The target was the C2 domain of human Synaptotagmin-10.

Target sequence: DLGEIMFSLCYLPTAGRMTLTVIKCRNLKAMDITGSSDPYVKVSLMCEGRRLKKRKTTTKKNTLNPVYNEAIIFDIPPENVDQVSLSIAVMDYDRVGHNEVIGVCRTGLDAEGLGRDHWNEMLAYHRKPITHWH

Starting minibinder sequence: SKEKIIKDFTDEYKSNMKENYQNFVDQYKEDVADGINVTKEEMEEHWEEVEEAGEELFKFLLKELIKELQ

Modelled complex:
């Protein structure tokens, strides 16, 4: 198994502001032979398969259970909020080689399961941060 | 000790916010280099929102930590 990520979603329709807070990950799969990783989280705002914007957290050193508690802000007008989604990728930073993907999840109305349910809950409870493990 | 746990938690938050600010600024520079029209005022406004969200989360998590230590 690749591990879990906890994040919250909060939407303020009057401001057209969505706040994604990347809280922490646990039990991440180690990507190198030493059994460690330097994880960071890359978040891409997607519309119709195209990436509109990307953001990333800081990189945590040598941990499979990183704690971030970092907010990322996206300006999403209320008329567009049902047309976008977030692709959330936990990456392993490698100074020498290529950064590798540890795991990916997605949230949005076109996602499945918890990813869709989390987004719907965000939309149903405006101005309230909604937190789940993925 | 309980006091050391709380101090370490608080110190880590402060350190993470400093690192996050540098990370935020670096991403703003990347946006500008890529030709994205982002003003300094927009950057500062978004950082204020990030900082406020971080402070609210910290206060919540600290409260939960203190309850757990009782």
């Amino acid at each position: 198994d690749l591990g879990e990520i906890m994040f919250s979603l909060c939407y303020l329709p009057t401001a057209g502001r969505m706040t994604l807070t990347v809280i922490k990950c646990r039990n991440l799969k180690a990507m190198d032979i030493t059994g460690s990783s330097d994880p960071y989280v890359k978040v891409s705002l997607m519309c119709e398969g195209r990436r509109l914007k990307k953001r990333k957290t800081t990189t945590k050193k040598n941990t499979l259970n990183p704690v971030y508690n970092e907010a990322i802000i996206f300006d999403i007008p209320p008329e567009n909020v049902d047309q976008v989604s977030l692709s959330i990728a936990v990456m392993d930073y490698d100074r020498v080689g290529h950064n590798e993907v540890i795991g990916v999840c997605r949230t949005g109305l076109d996602a499945e399961g918890l990813g869709r349910d989390h987004w719907n809950e965000m939309l149903a409870y405006h101005r309230k941060p909604i937190t789940h493990w993925h | 000790s309980k006091e050391k746990i709380i101090k370490d938690f608080t110190d880590e938050y402060k350190s993470n916010m400093k690192e996050n600010y540098q990370n935020f600024v670096d991403q703003y520079k990347e946006d500008v280099a890529d030709g994205i029209n982002v003003t300094k005022e927009e950057m500062e406004e978004h950082w204020e929102e990030v900082e406020e969200a971080g402070e609210e989360l910290f206060k919540f998590l600290l409260k939960e930590l203190i309850k757990e230590l009782q």

Nothing here was measured: every structure and outcome is a computational prediction.

## Variant 1

With binder glutamate 19 changed to glutamine and aspartate 31 to serine, the predicted interaction suffered badly. In helix 1, Glu19 had rested against target Thr58, and Asp31 had formed a salt bridge with target Arg55. Removing acids from a basic surface may have hurt, but the variant could not be placed reliably.

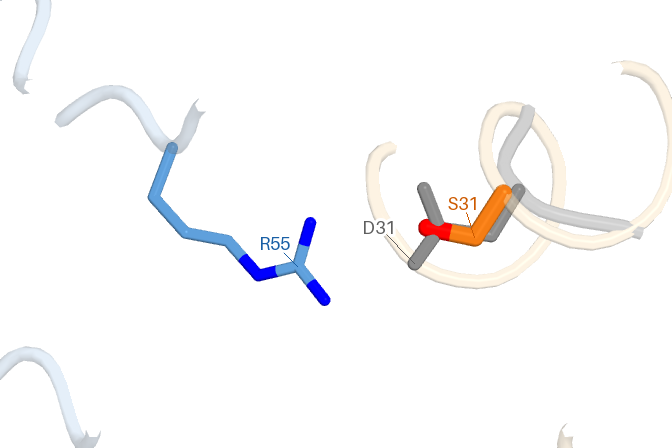
Aspartate 31 (gray) to serine (orange), overlaid on the earlier pose, with target Arg55 in blue. The close-ups each come from a single predicted structure, whose polar contacts are dashed; the description keeps to bonds found in a majority of the models.

## Variant 2

For glutamate 19 to glutamine plus valine 50 to isoleucine, the computed effect on binding was a large decrease. Val50, in helix 2, had sat against target Ala71, where a longer side chain might crowd the interface. No dependable pose emerged, and either change could have been responsible.

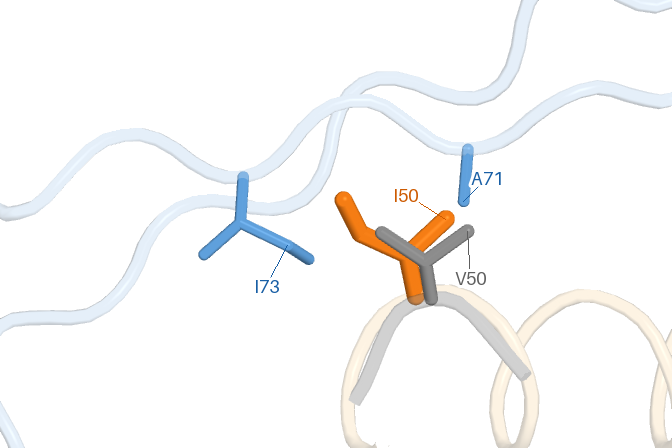
Valine 50 to isoleucine, overlaid on the earlier pose, with target Ala71 and Ile73.

## Variant 3

Think of glutamate 19 to aspartate with leucine 61 to valine as a major predicted downgrade. The binding geometry became uncertain. Leu61 had only grazed target Asn69, so lost reach from position 19 toward target Thr58 was a plausible cause, even with the charge preserved.

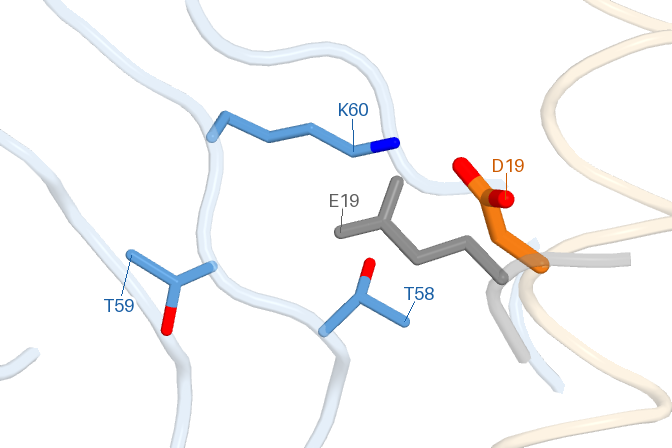
Glutamate 19 to aspartate, with target Thr58, Thr59 and Lys60.

## Variant 4

The variant changing asparagine 23 to histidine and leucine 57 to aspartate was expected to bind less tightly than the running best. Asn23 had hydrogen-bonded to the target's Lys56 backbone and touched its Thr58, while Leu57 had leaned on target Asn69. A ring and a charge may have fitted poorly, though there was no trustworthy pose to check.

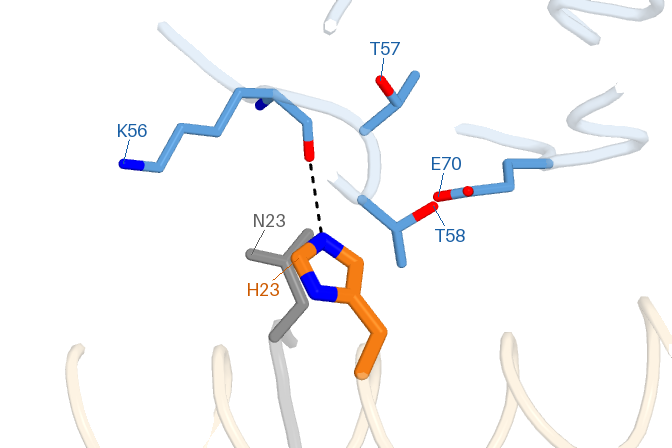
Asparagine 23 to histidine, with target Lys56, Thr57, Thr58 and Glu70.

## Variant 5

After changing asparagine 16 to glutamate and glutamate 49 to tryptophan, the modelled interaction suffered. Asn16 had hydrogen-bonded to target Lys60, and Glu49 had formed a salt bridge with target Arg17 while touching Ile73. Tryptophan could not replace that charge pairing, and the new contacts were unresolved.

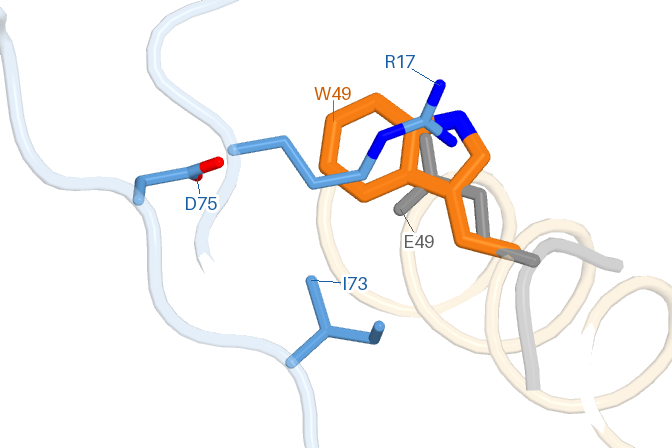
Glutamate 49 to tryptophan, with target Arg17, Ile73 and Asp75.

## Variant 6

For glutamate 42 to glutamine, the predicted difference in binding was essentially none. Neither side chain held a consistent contact with the target, and the starting design remained the running best.

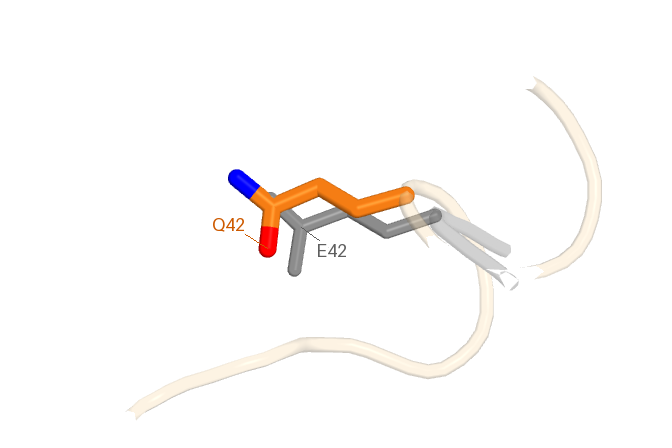
Glutamate 42 to glutamine, with no target residue near enough to draw.

## Variant 7

Glutamate 19 to methionine with valine 50 to aspartate amounted to a steep downgrade in computed binding. The pair removed an acid beside target Thr58 and put one by nonpolar target Ala71, where shedding water would probably be costly. No reliable pose was found.

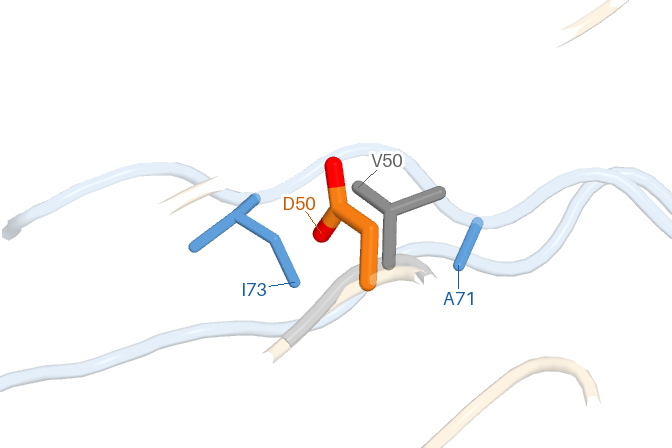
Valine 50 to aspartate, overlaid on the earlier pose, with target Ala71 and Ile73.

## Variant 8

The valine 50 to alanine variant was predicted to bind more tightly than the running best, and replaced it. Ala50 still met target Ala71, so the smaller side chain may have let helix 2 settle closer. The gain came despite binder Glu42 now lying near the like charge of target Asp75.

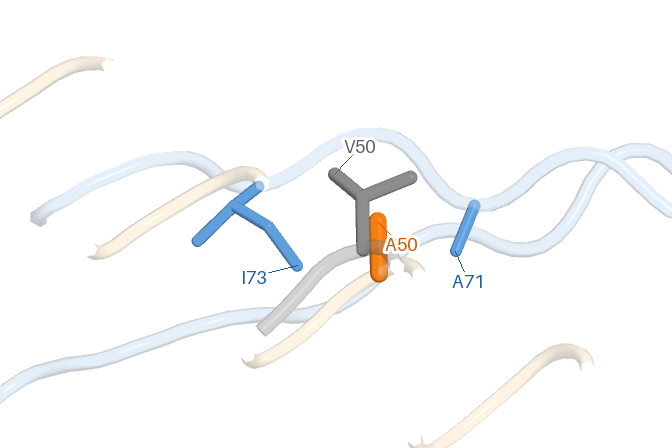
Valine 50 to alanine, with target Ala71 and Ile73.

## Variant 9

With phenylalanine 24 changed to valine and alanine 50 to leucine, the predicted interaction suffered heavily. Phe24 had brushed target Ala71, and Ala50 had nestled against it. The new placement was uncertain, but leucine may have crowded this spot while valine weakened the binder's own packing.

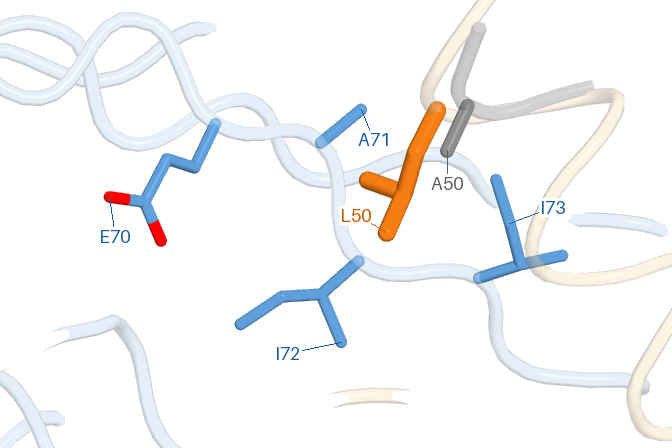
Alanine 50 to leucine, overlaid on the earlier pose, with target Glu70 through Ile73.

## Variant 10

For asparagine 20 to arginine plus glutamine 27 to tryptophan, modelled binding showed a large decrease. Arg20 kept the contact with target Glu70. Trp27 spread over target Arg55, Lys56 and Ile72 but lacked glutamine's hydrogen bond to the Lys56 backbone, and binder Asn23 left target Thr58. New contacts, including a salt bridge from binder Glu12 to target Lys60, apparently did not compensate.

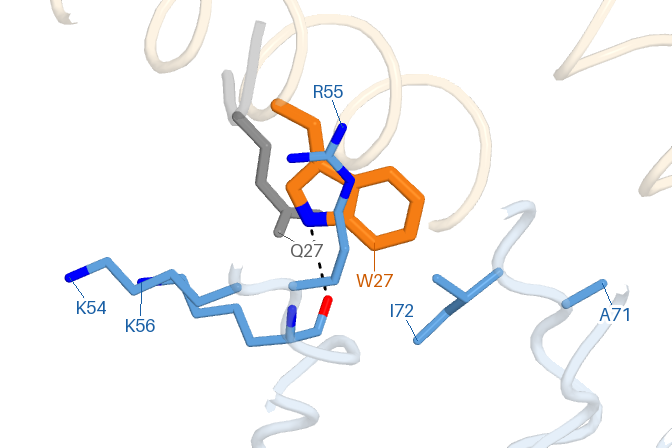
Glutamine 27 to tryptophan, with target Arg55, Lys56 and Ile72.

## Variant 11

Think of aspartate 31 to tryptophan with leucine 57 to threonine as a severe downgrade in predicted binding. The changes removed the acid paired with target Arg55 and shortened the side chain against target Asn69. Without a credible pose, neither could be singled out.

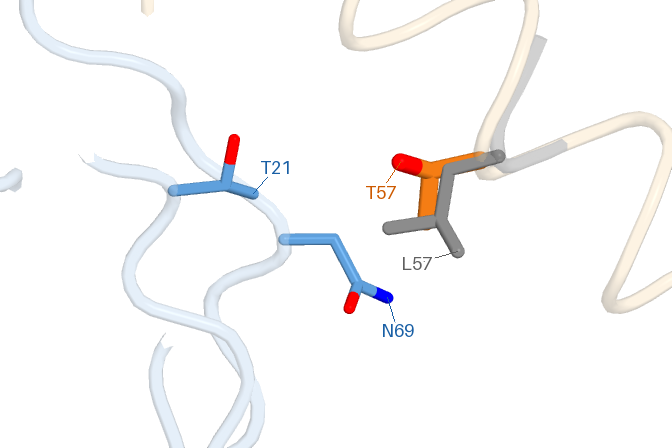
Leucine 57 to threonine, overlaid on the earlier pose, with target Thr21 and Asn69.

## Variant 12

The glutamine 27 to histidine variant was expected to bind far less tightly than the running best. His27 preserved the packing against target Arg55 and the hydrogen bond to the target's Lys56 backbone, so its own contacts did not explain the drop. Elsewhere, binder Asn23 and Glu49 lost their packing against target Thr58 and Ile73, respectively.

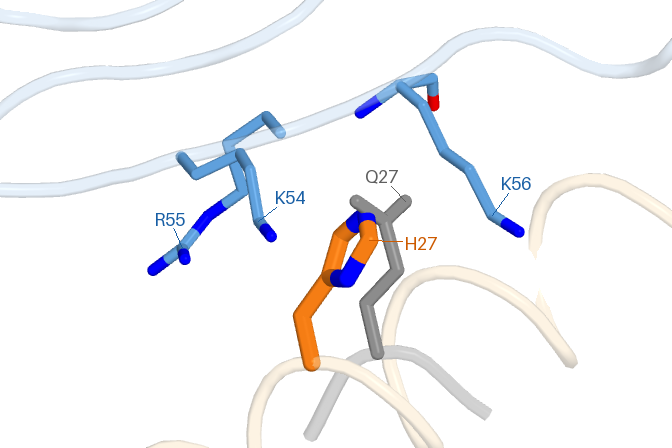
Glutamine 27 to histidine, with target Lys54, Arg55 and Lys56.

## Variant 13

With glutamine 27 changed to histidine and glycine 54 to alanine, the predicted interaction benefited greatly, and both changes entered the running best. His27 stayed against target Arg55 without the backbone hydrogen bond, while Ala54 lightly touched target Asn69, where glycine had made no lasting contact. Binder Glu12 and Tyr13 gained packing against target Val67 and Asn69, respectively, and binder Asn16 bonded to the Val67 backbone. Binder His46 lost its hydrogen bond to target Asp75.

Since histidine alone had fared poorly, the gain pointed to Ala54. Alanine favors a helix more than glycine does, and may have steadied helix 2 and reseated helix 1.

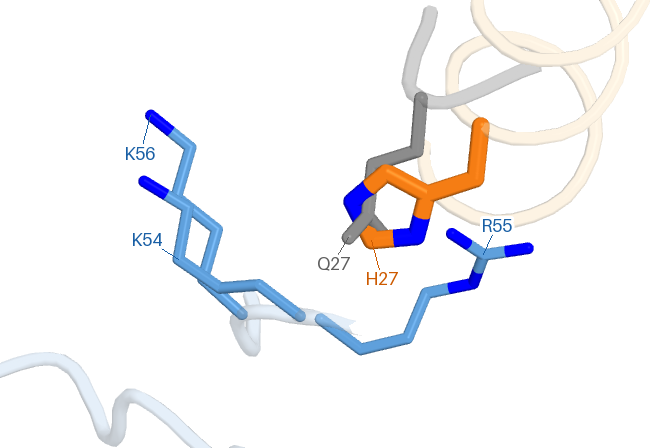
Glutamine 27 to histidine, with target Lys54, Arg55 and Lys56.

## Variant 14

For histidine 46 to glutamine plus alanine 53 to methionine, the computed effect on binding was an increase, making this the running best. Gln46 kept contact with target Ile73 but gave up histidine's hydrogen bond and packing with target Arg17. Where Ala53 had only skimmed the surface, Met53 lay against target Cys10, Thr19 and Pro129. Binder Glu56 also reached Pro129, while binder Ala50 loosened its contacts. Covering this largely nonpolar patch plausibly helped, although neither change was tested alone.

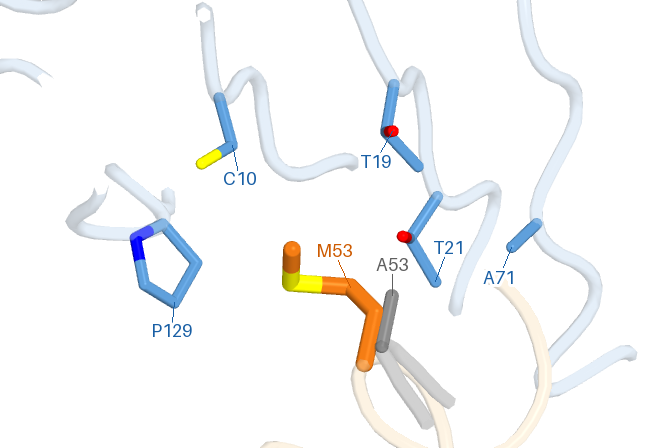
Alanine 53 to methionine, with target Cys10, Thr19, Thr21, Ala71 and Pro129.

## Variant 15

Methionine 17 to glutamine with glutamate 56 to isoleucine was roughly neutral for predicted binding and was not kept. Gln17 turned a faint contact with target Asn69 into a hydrogen bond to its backbone, whereas Ile56 largely withdrew from target Pro129. Binder Ala50 regained packing and binder Asn16 lost its bond to target Lys60, so gains and losses may have cancelled.

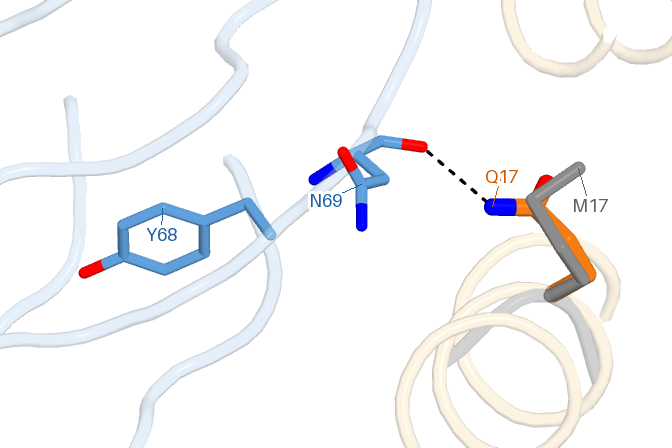
Methionine 17 to glutamine, with target Tyr68 and Asn69.

## Variant 16

The variant changing asparagine 23 to serine and leucine 57 to asparagine was predicted to bind much more weakly than the running best. Ser23 lost asparagine's hydrogen bonds to target Glu70 and the Lys56 backbone, probably for lack of reach. Leu57 had covered target Ser8, Thr21 and Pro129, whereas polar Asn57 met only target Ile23. Several contacts early in helix 1 also disappeared.

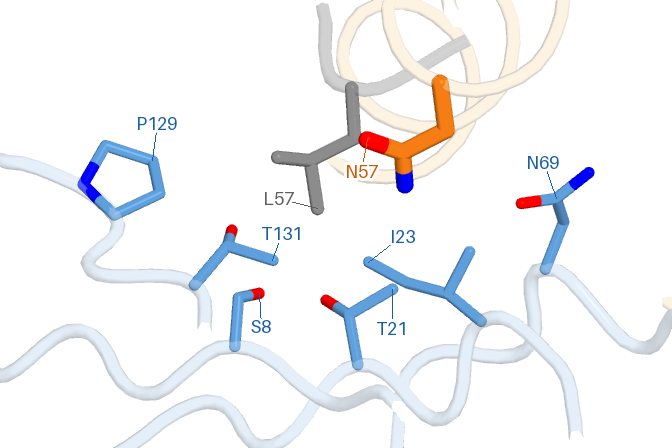
Leucine 57 to asparagine, with target Ser8, Thr21, Ile23 and Pro129.

## Variant 17

After changing histidine 27 to aspartate and alanine 50 to methionine, the modelled interaction suffered greatly. Asp27 retained histidine's contacts and added a salt bridge to target Lys56, while Met50 pressed against target Ile73, which alanine had scarcely reached. However, the binder shifted, and its Glu12, Tyr13 and Asn16 lost contacts with target Val67 and Asn69. Bulk at position 50 may have levered it out of place.

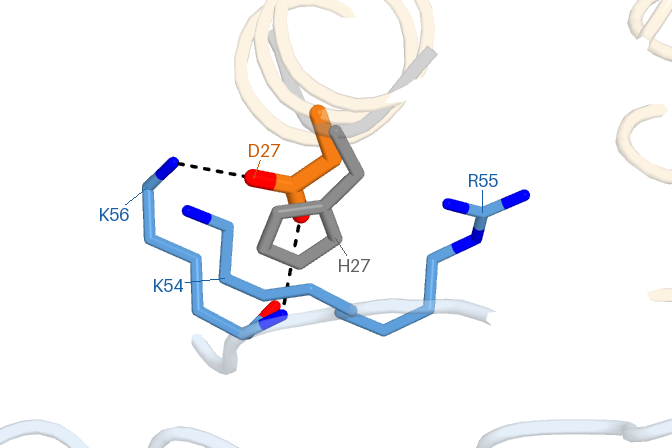
Histidine 27 to aspartate, with the old binder overlaid on the new pose beside target Lys54, Arg55 and Lys56.

## Variant 18

For tyrosine 13 to tryptophan plus glutamate 30 to methionine, predicted binding decreased. Trp13 rested on target Asn69 as tyrosine had, and position 30 made no stable contact either way. Binder Asn16 lost its hydrogen bond to target Lys60, but otherwise the contacts explained little.

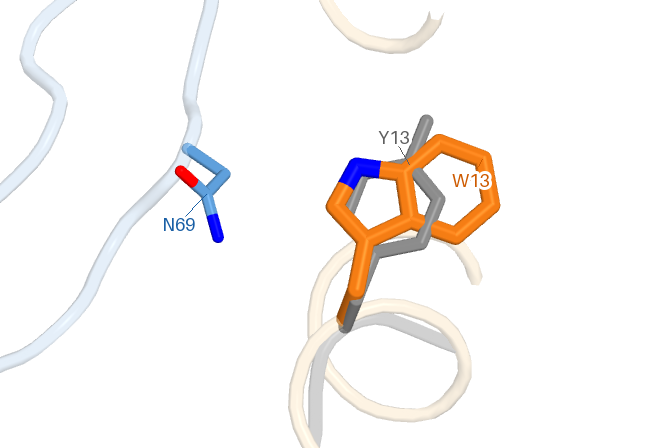
Tyrosine 13 to tryptophan, with target Asn69.

## Variant 19

Think of phenylalanine 24 to tryptophan with glutamate 56 to aspartate as a large downgrade in expected binding. Trp24 made fuller contact with target Ile73, but the shorter Asp56 no longer reached target Pro129, and binder Asn16 lost its hydrogen bond to target Asn69. Extra bulk, lost reach or both could have been responsible.

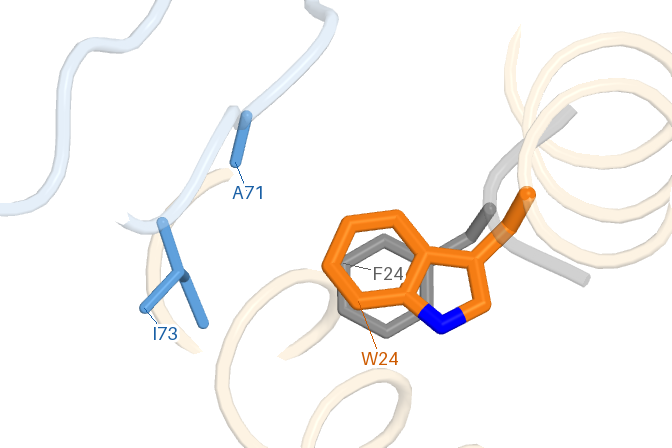
Phenylalanine 24 to tryptophan, with target Ala71 and Ile73.

## The design and its interface

Variant 14 was the overall best, with a confidently modelled interface and far better predicted binding than the start. It carried valine 50 to alanine, glutamine 27 to histidine, glycine 54 to alanine, histidine 46 to glutamine and alanine 53 to methionine.

Final sequence: SKEKIIKDFTDEYKSNMKENYQNFVDHYKEDVADGINVTKEEMEEQWEEAEEMAEELFKFLLKELIKELQ

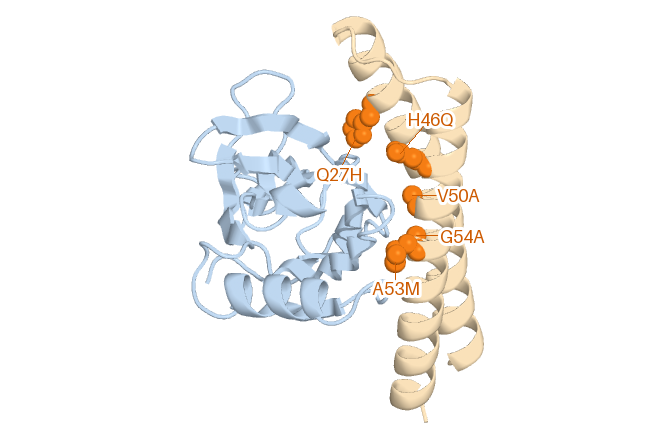
The final complex, with the target pale blue, the binder pale orange and side chains differing from the start as orange spheres.

On helix 1, the predictions favored polar side chains able to hydrogen-bond to the target's backbone: Asn16 to Val67, Asn20 to Tyr68 and Asn69, and Asn23 and His27 to Lys56. Histidine was favored only alongside binder Ala54. The binder's acids Glu19, Asp31 and Glu49 paired with target Lys60, Arg55 and Arg17, respectively, while its Glu12 and Tyr13 rested on target Val67 and Asn69.

On helix 2, the predictions favored alanine at 50 and 54, the best-isolated gains. They also favored a design with hydrophobic Met53 and Leu57 and the long Glu56 around target Pro129, and Gln46 against target Ile73.

The changes to avoid, judged mostly from pairs, were bulk or charge at binder position 50, polar replacements at 57, shorter side chains at 19, 23 or 56, and loss of the salt-bridging acids. Every variant that introduced a tryptophan also lowered predicted binding, and extra local contacts often failed to pay when helix 1 lost its hold elsewhere.